# Designing a minibinder for a Raineyella SurA N-terminal domain-containing protein

Target sequence: MALRALPALASAGALILTLSGCAGGSGSDAVVIDGRRVSVTEVERTADAVAKTVRGDSATLRDQQLVVAALVAQALADSAAEKAGQPITPADRDAALASISGGTQIADVPDARPYAVAVGDIVYAQKALGAEAIAAQQVNTSIRVNPRYGSWDTQQMSLVSGTGSLSVPVTVR

Starting binder sequence: DSAASAFFELMLSLAKDILKEAKKKKDGKKRSAAIRLAEFLIRQVSFFMDADDRDDDDDDDDD

Backbone model:
Amino acid sequence: MALRALPALASAGALILTLSGCAGGSGSDAVVIDGRRVSVTEVERTADAVAKTVRGDSATLRDQQLVVAALVAQALADSAAEKAGQPITPADRDAALASISGGTQIADVPDARPYAVAVGDIVYAQKALGAEAIAAQQVNTSIRVNPRYGSWDTQQMSLVSGTGSLSVPVTVR
Amino acid sequence: DSAASAFFELMLSLAKDILKEAKKKKDGKKRSAAIRLAEFLIRQVSFFMDADDRDDDDDDDDD
């Protein structure tokens, strides 16, 4: 009698099988940045539009990875600007894009425009705040990338593939 | 050279300017961040403009 065991400790809590495992959500999101979701379909469409505009070819997986990386860098740029009290407005993006030769040609292709806007935000924030301010936001930004594209490496500020790195191959000197 | 190519050439020119200014930065963290951003821009240009990485038709189905 009186066996008040409370082993409960169970600690066990462990097991939670929070059915997370049932989440096969494999193809819906390409990237989630601070809760904002961009779908694989949107990335595919954007990458294809950019690749066709620039090369005349359909996009490859690598082109999709580059779009994802640009969207991540855009979010860092936007966050840095907001933290500095200088949030990037649509007019600022348009001005930054207009200062980039050829930027309006890509931005005028509707499906490619998200990429052009992302680059415009990155360029604006680099000029207004500097690269360190952008890179510093990596510690404040939740970034989840669909494994098909790799994962974000904060040290390289780039996507790295599941089996290797997409590091820059050479310095341009 | 199309205007789309001019967009990426300007990104490359910006990256080169960032690298040039990075050499002048005395704070190593600021210099390293500038180099990483420049490398990011160079990767965008290199991979979007360069079709070499995907040897597409060549090696897939040679029937």

All structures and effects on binding described here are computational predictions, not measurements.

## Across both binder helices

What happens when the binder changes phenylalanine 7 to methionine, isoleucine 18 to valine and phenylalanine 47 to leucine? Predicted binding is reduced, so the starting design remains the parent sequence, the best so far and the basis for the next trial. The original residues touch target Ile100, Gln126 and Leu66, respectively, among others. The variant cannot be placed reliably, leaving the cause open.

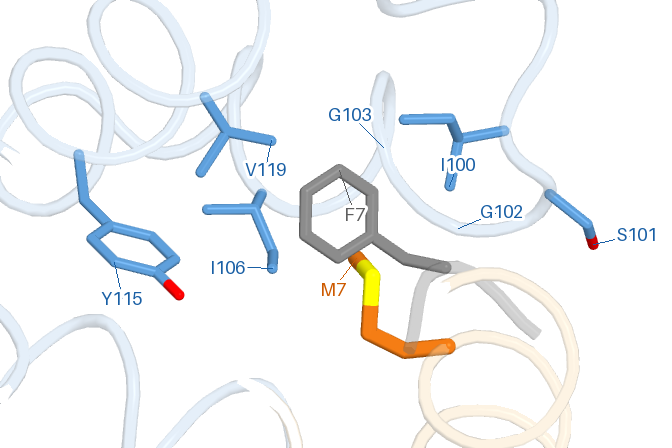
Phenylalanine 7 to methionine near target Ile100, Ile106 and Val119, with the old side chain gray, the new orange and target residues blue. Only one of the repeated predictions is pictured each time, with dashes for its possible hydrogen bonds; the text follows the consensus of the predictions, so the two can differ.

How does the binder fare with glutamate 21 to lysine, alanine 33 to leucine and leucine 37 to phenylalanine? It is predicted to bind much more tightly and becomes the parent sequence. Leu33 reaches target Ala135 and Ala136, Phe37 adds target Ile122, Ile134 and Met157, and Lys21 makes no lasting contact. The binder also shifts, pairing its Lys25 with target Glu132. Greater nonpolar burial may help, but no replacement can be credited alone.

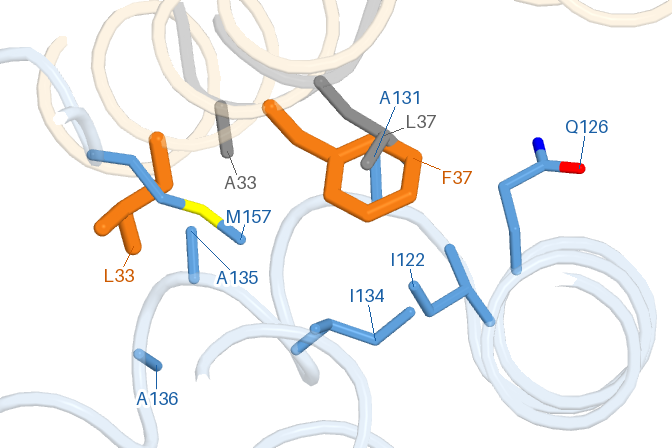
Leucine 37 to phenylalanine and alanine 33 to leucine near target Ile122, Ile134, Ala135 and Met157.

## Around target Val54

What follows from alanine 4 to leucine with isoleucine 18 to leucine? Predicted binding is greatly reduced. In the parent sequence, Ala4 meets target Val54 and Ile18 meets target Gln126 and Ala131. The variant has no dependable placement, and a poor fit at either site could be responsible.

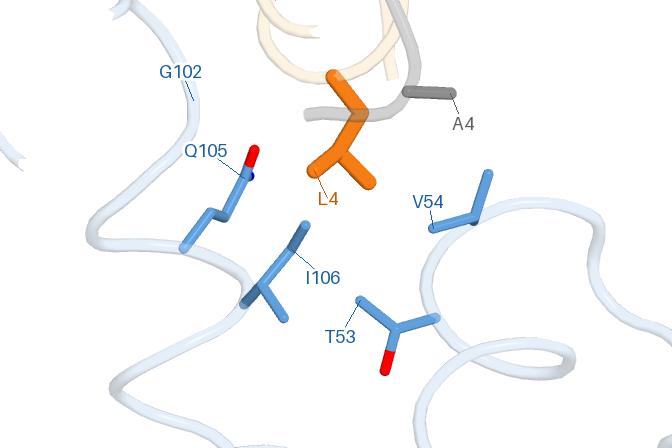
Alanine 4 to leucine near target Thr53, Val54 and Ile106.

What about alanine 4 to valine with lysine 25 to arginine? This variant is predicted to bind far more weakly. Val4 touches target Ile106 as well as Val54, and Arg25 keeps the salt bridge to target Glu132. Binder Ala3 leaves target Gln105, but the contacts hardly explain so large a loss.

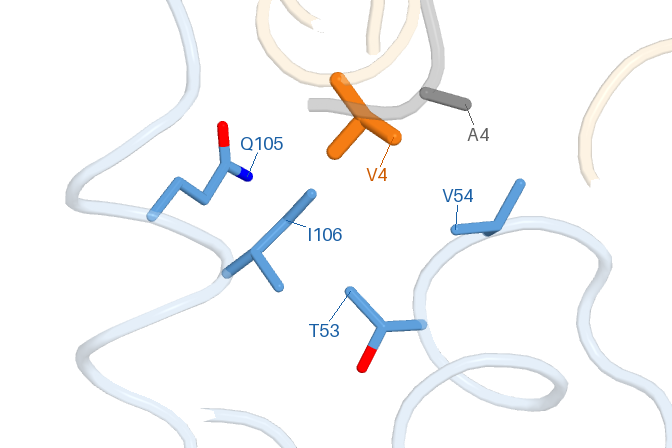
Alanine 4 to valine near target Val54, Gln105 and Ile106.

How do alanine 4 to glycine and phenylalanine 37 to leucine affect the design? Predicted binding is improved, and both are carried forward. Gly4 only grazes target Val54, while Leu37 gives up target Ile122 but keeps its other neighbors. Binder Arg36 gains target Met157. Less bulk at one or both positions may let the helices settle better.

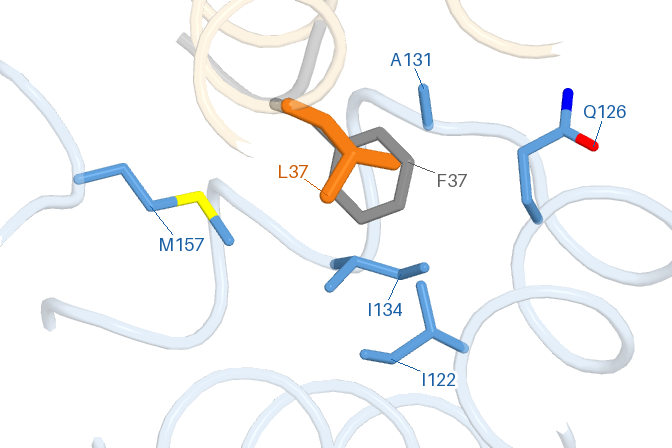
Phenylalanine 37 to leucine near target Ile122, Gln126, Ile134 and Met157.

## The target loops at Gln155 and Ile100

What does arginine 36 to histidine do alone? It sharply reduces predicted binding. Arg36 hydrogen-bonds to the backbone of target Thr154 and Gln155, whereas His36 keeps the packing but bonds only to Gln155. The rigid, polar ring may suit this loop less well than a flexible chain.

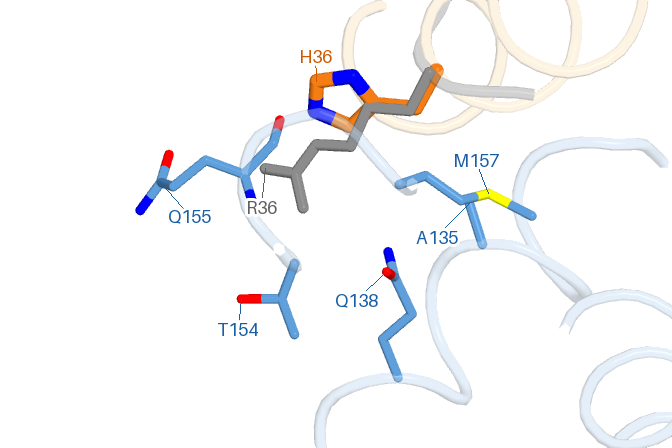
Arginine 36 to histidine near target Thr154, Gln155 and Met157.

What is the effect of phenylalanine 7 to threonine? The binder is predicted to bind much more weakly. Phe7 lies against target Ile100, Gly102, Gly103, Ile106, Tyr115 and Val119, while the variant finds no convincing position. A short, polar side chain probably cannot fill this largely nonpolar site.

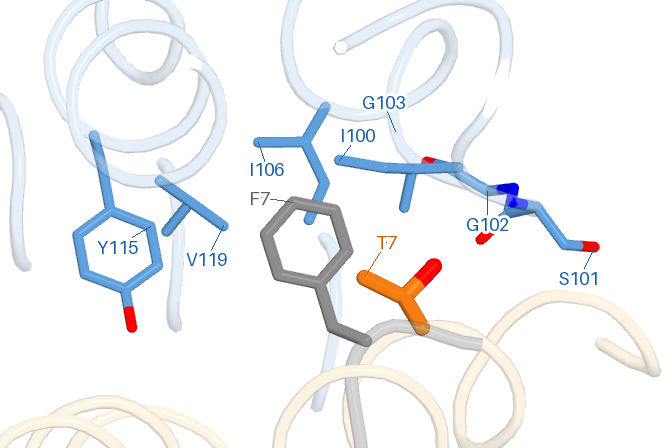
Phenylalanine 7 to threonine, laid onto the parent's pose, near target Ile100, Ile106, Tyr115 and Val119.

## The target's helical surface

What comes of aspartate 17 to glutamine, glutamine 44 to valine and phenylalanine 48 to leucine? Predicted binding falls steeply, and the modelled arrangement is unreliable. Before the change, Asp17 has no stable partner, Phe48 touches target Val54, and Gln44 hydrogen-bonds to target Tyr115 and the Leu66 backbone. Valine's side chain cannot form those bonds, a plausible cause that this trial does not isolate.

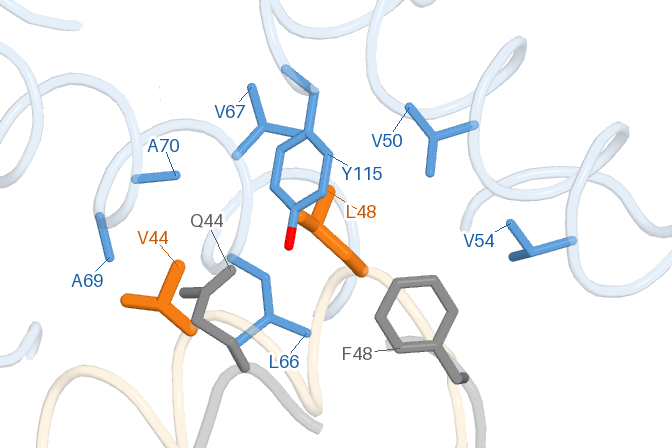
Phenylalanine 48 to leucine and glutamine 44 to valine, laid onto the parent's pose, near target Val54, Leu66 and Tyr115.

How does phenylalanine 7 to methionine behave by itself? Predicted binding is essentially unchanged, and Phe7 stays. Met7 retains target Ile100, Ile106 and Val119 but loses Gly102, Gly103 and Tyr115. Together with the threonine result, this suggests that nonpolar bulk matters more here than aromaticity.

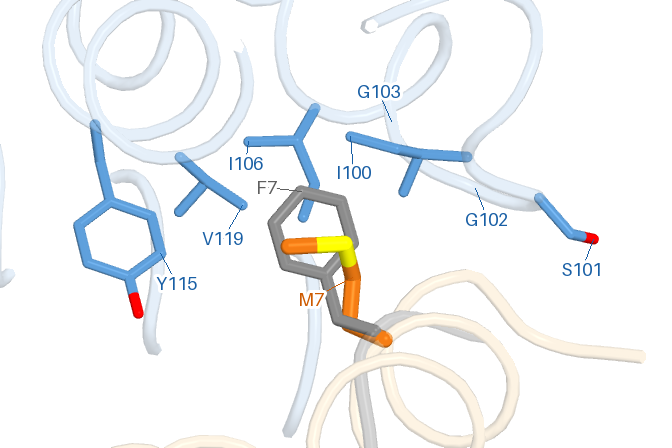
Phenylalanine 7 to methionine near target Ile100, Ile106 and Val119.

What results from leucine 37 to phenylalanine with aspartate 52 to tyrosine? The pair is predicted to bind more weakly. Phe37 regains target Ile122, but binder Arg36 loses target Met157 and binder Phe47 loses target Ala51. Position 52 has no consistent contact either way. This hints that the earlier gain involving Phe37 owes more to its companion replacements.

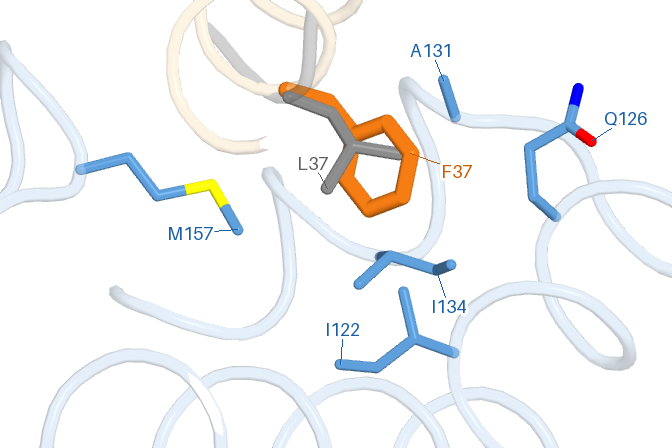
Leucine 37 to phenylalanine near target Ile122, Ile134 and Met157.

How does the design respond to arginine 43 to lysine and glutamine 44 to phenylalanine? Predicted binding is greatly reduced, with no trustworthy model of the complex. Arg43 had hydrogen-bonded to the backbone of target Gln156, which shorter lysine may not reach. Phenylalanine, like valine, lacks the amide of binder Gln44, so either replacement could break a polar link.

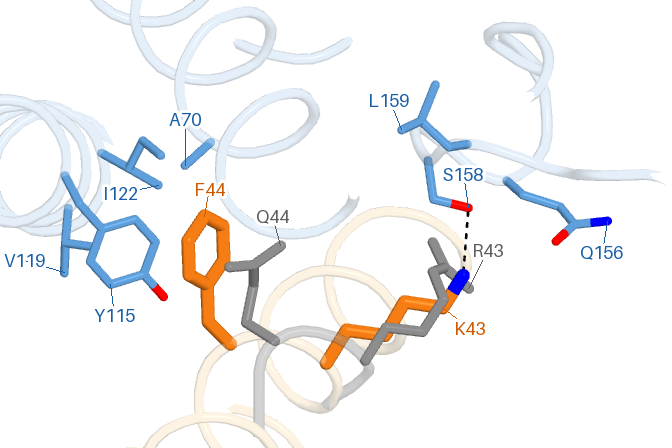
Glutamine 44 to phenylalanine and arginine 43 to lysine near target Tyr115, Gln156 and Ser158.

What happens with methionine 11 to phenylalanine and phenylalanine 47 to leucine? Predicted binding stays about level, and neither is kept. Phe11 still meets target Val119. Leu47 loses target Ala47, Ala51 and Val67 but holds Val50, Asp63, Leu66 and Tyr115. Both sites seem to accept another hydrophobic residue.

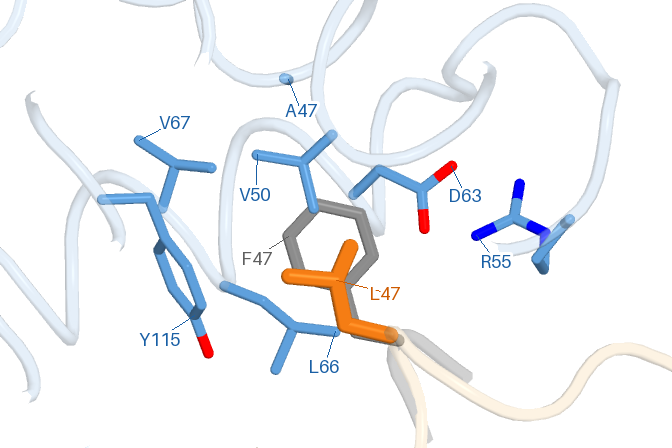
Phenylalanine 47 to leucine near target Val50, Leu66, Val67 and Tyr115.

What do isoleucine 18 to leucine, alanine 34 to leucine and aspartate 50 to leucine do together? The variant is predicted to bind far more weakly, and its placement is uncertain. Losing Asp50 removes a like charge near target Asp57, but Leu34 may crowd target Ala131 and Glu132, which alanine just brushes. Every trial replacing binder Ile18 so far loses ground, though always with other changes.

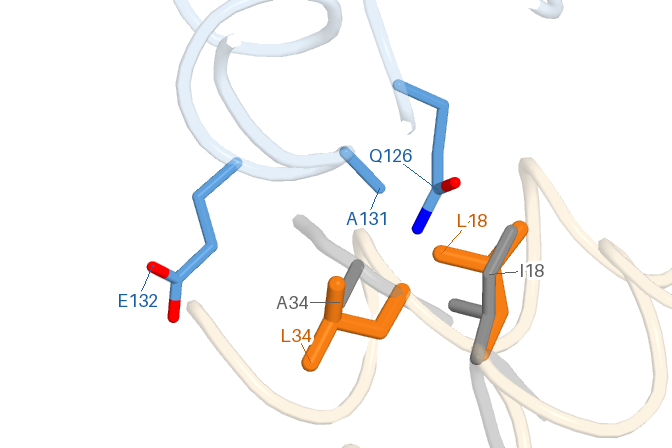
Isoleucine 18 to leucine and alanine 34 to leucine near target Gln126, Ala131 and Glu132.

And alanine 3 to asparagine with phenylalanine 40 to methionine? Predicted binding is much reduced, and the new contacts cannot be read with confidence. Ala3 sits against target Gln105 and Ile106, while Phe40 covers target Ala69, Ala70, Ala73 and Ile122. That alanine-rich surface may prefer a broad ring, although Asn3 could also be responsible.

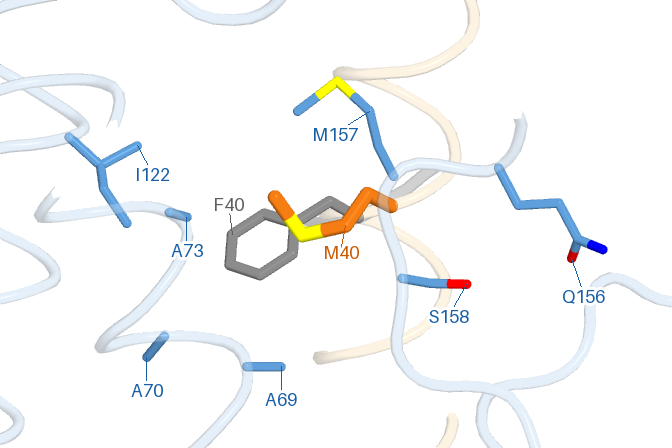
Phenylalanine 40 to methionine near target Ala69, Ala70, Ala73 and Ile122.

## Around target Gln105 and Val123

What is the result of alanine 3 to tryptophan? The design is predicted to bind much more weakly. Trp3 keeps target Gln105 and Ile106 and adds Thr53, Val54 and Gly102. Extra contacts do not explain a loss, though the large ring may fit only with strain.

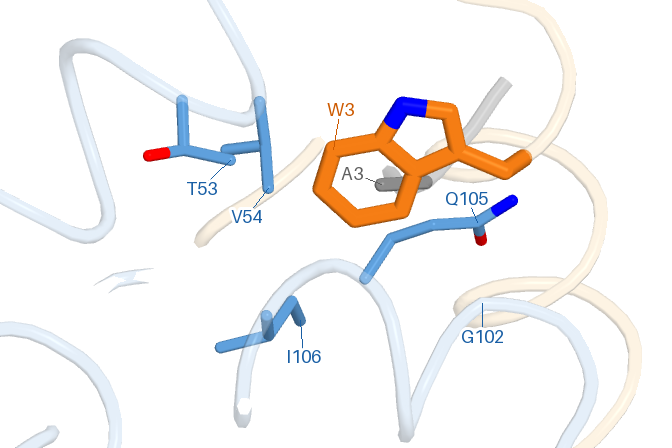
Alanine 3 to tryptophan near target Thr53, Val54, Gln105 and Ile106.

How does leucine 10 to phenylalanine turn out? Predicted binding is improved, and Phe10 joins the parent sequence. The ring keeps leucine's contact with target Ile100 and also reaches Val123, probably covering more nonpolar surface between that loop and helix.

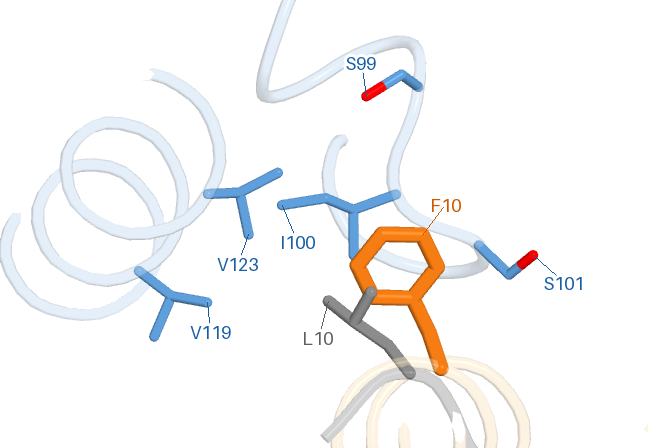
Leucine 10 to phenylalanine near target Ile100 and Val123.

## The alanine patch and the target loops

What follows from lysine 30 to glutamate, phenylalanine 40 to valine and methionine 49 to tyrosine? Predicted binding is reduced. Glu30 puts a negative charge beside target Glu132, where lysine had packed. Val40 leaves the target's alanine patch for Met157, and Tyr49 loses a faint contact with target Arg55. Repulsion and lost packing are both plausible causes.

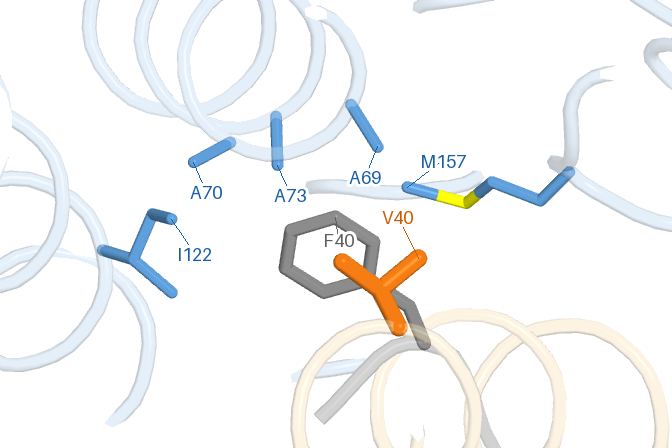
Phenylalanine 40 to valine near target Ala69, Ala70, Ala73 and Met157.

What about phenylalanine 10 to tryptophan with phenylalanine 48 to arginine? Predicted binding is about the same, so the parent sequence stands. Trp10 adds a hydrogen bond to the backbone of target Ser99 and contact with Ser101. Arg48 surrenders most of the packing against target Val54 and Tyr115. The effects may cancel, or both may be small.

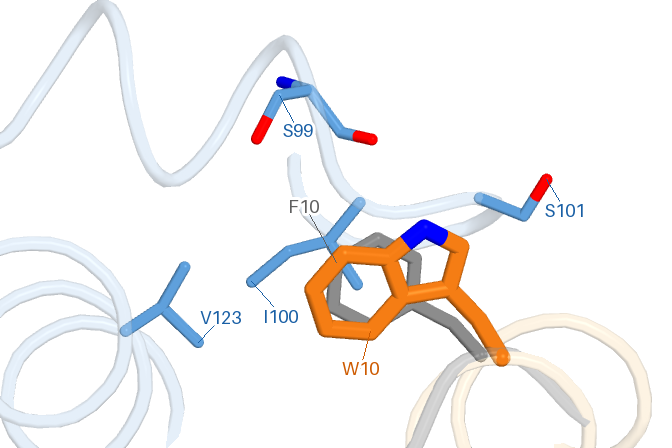
Phenylalanine 10 to tryptophan near target Ser99, Ile100, Ser101 and Val123.

How does the binder fare with aspartate 1 to serine and arginine 36 to leucine? It is predicted to bind more tightly, and both replacements are kept. Unlike the unengaged Asp1, Ser1 hydrogen-bonds to the backbone of target Thr53 and Val54. Leu36 trades arginine's hydrogen bonds for packing along target Gln155, Gln156 and Met157, while binder Arg43 gains a bond to the target's Met157 backbone. Either replacement may drive the gain, but the bonds at position 36 appear dispensable here, so a lost bond alone may not explain the histidine result.

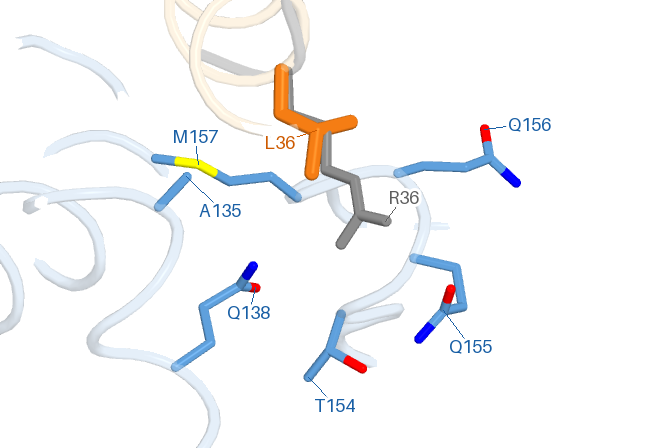
Arginine 36 to leucine near target Gln155, Gln156 and Met157.

## The whole interface

The best design combines Ser1, Gly4, Phe10, Lys21, Leu33 and Leu36, with position 37 back at leucine. Its interface is modelled with confidence, and it is predicted to bind far more tightly than the start.

Final binder sequence: SSAGSAFFEFMLSLAKDILKKAKKKKDGKKRSLAILLAEFLIRQVSFFMDADDRDDDDDDDDD

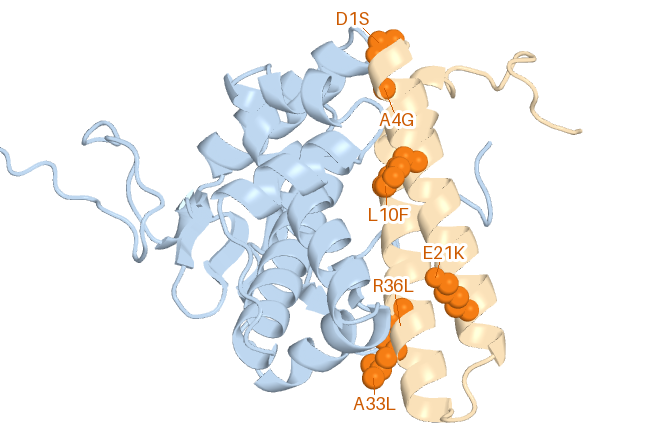
The final complex, with the target pale blue, the binder pale orange and side chains that differ from the start as orange spheres.

On the binder's first helix, the predictions favor substantial nonpolar side chains: phenylalanine or methionine at 7 against target Ile100, Ile106 and Val119, and an aromatic ring at 10 reaching target Val123. With less direct evidence, they favor keeping binder Ile18.

On the second helix, they favor leucines at 33, 36 and 37, Phe40 over the target's alanine patch, and phenylalanine or leucine at 47. Binder Arg43 and Gln44 supply hydrogen bonds to the target backbone, and lysines at 25 and 30 complement target Glu132. Most of these preferences rest on combined replacements.

The predictions argue against bulk at binder positions 3 and 4, threonine at 7 and histidine at 36, and more tentatively against a nonpolar residue at 44 or a negative charge beside target Glu132.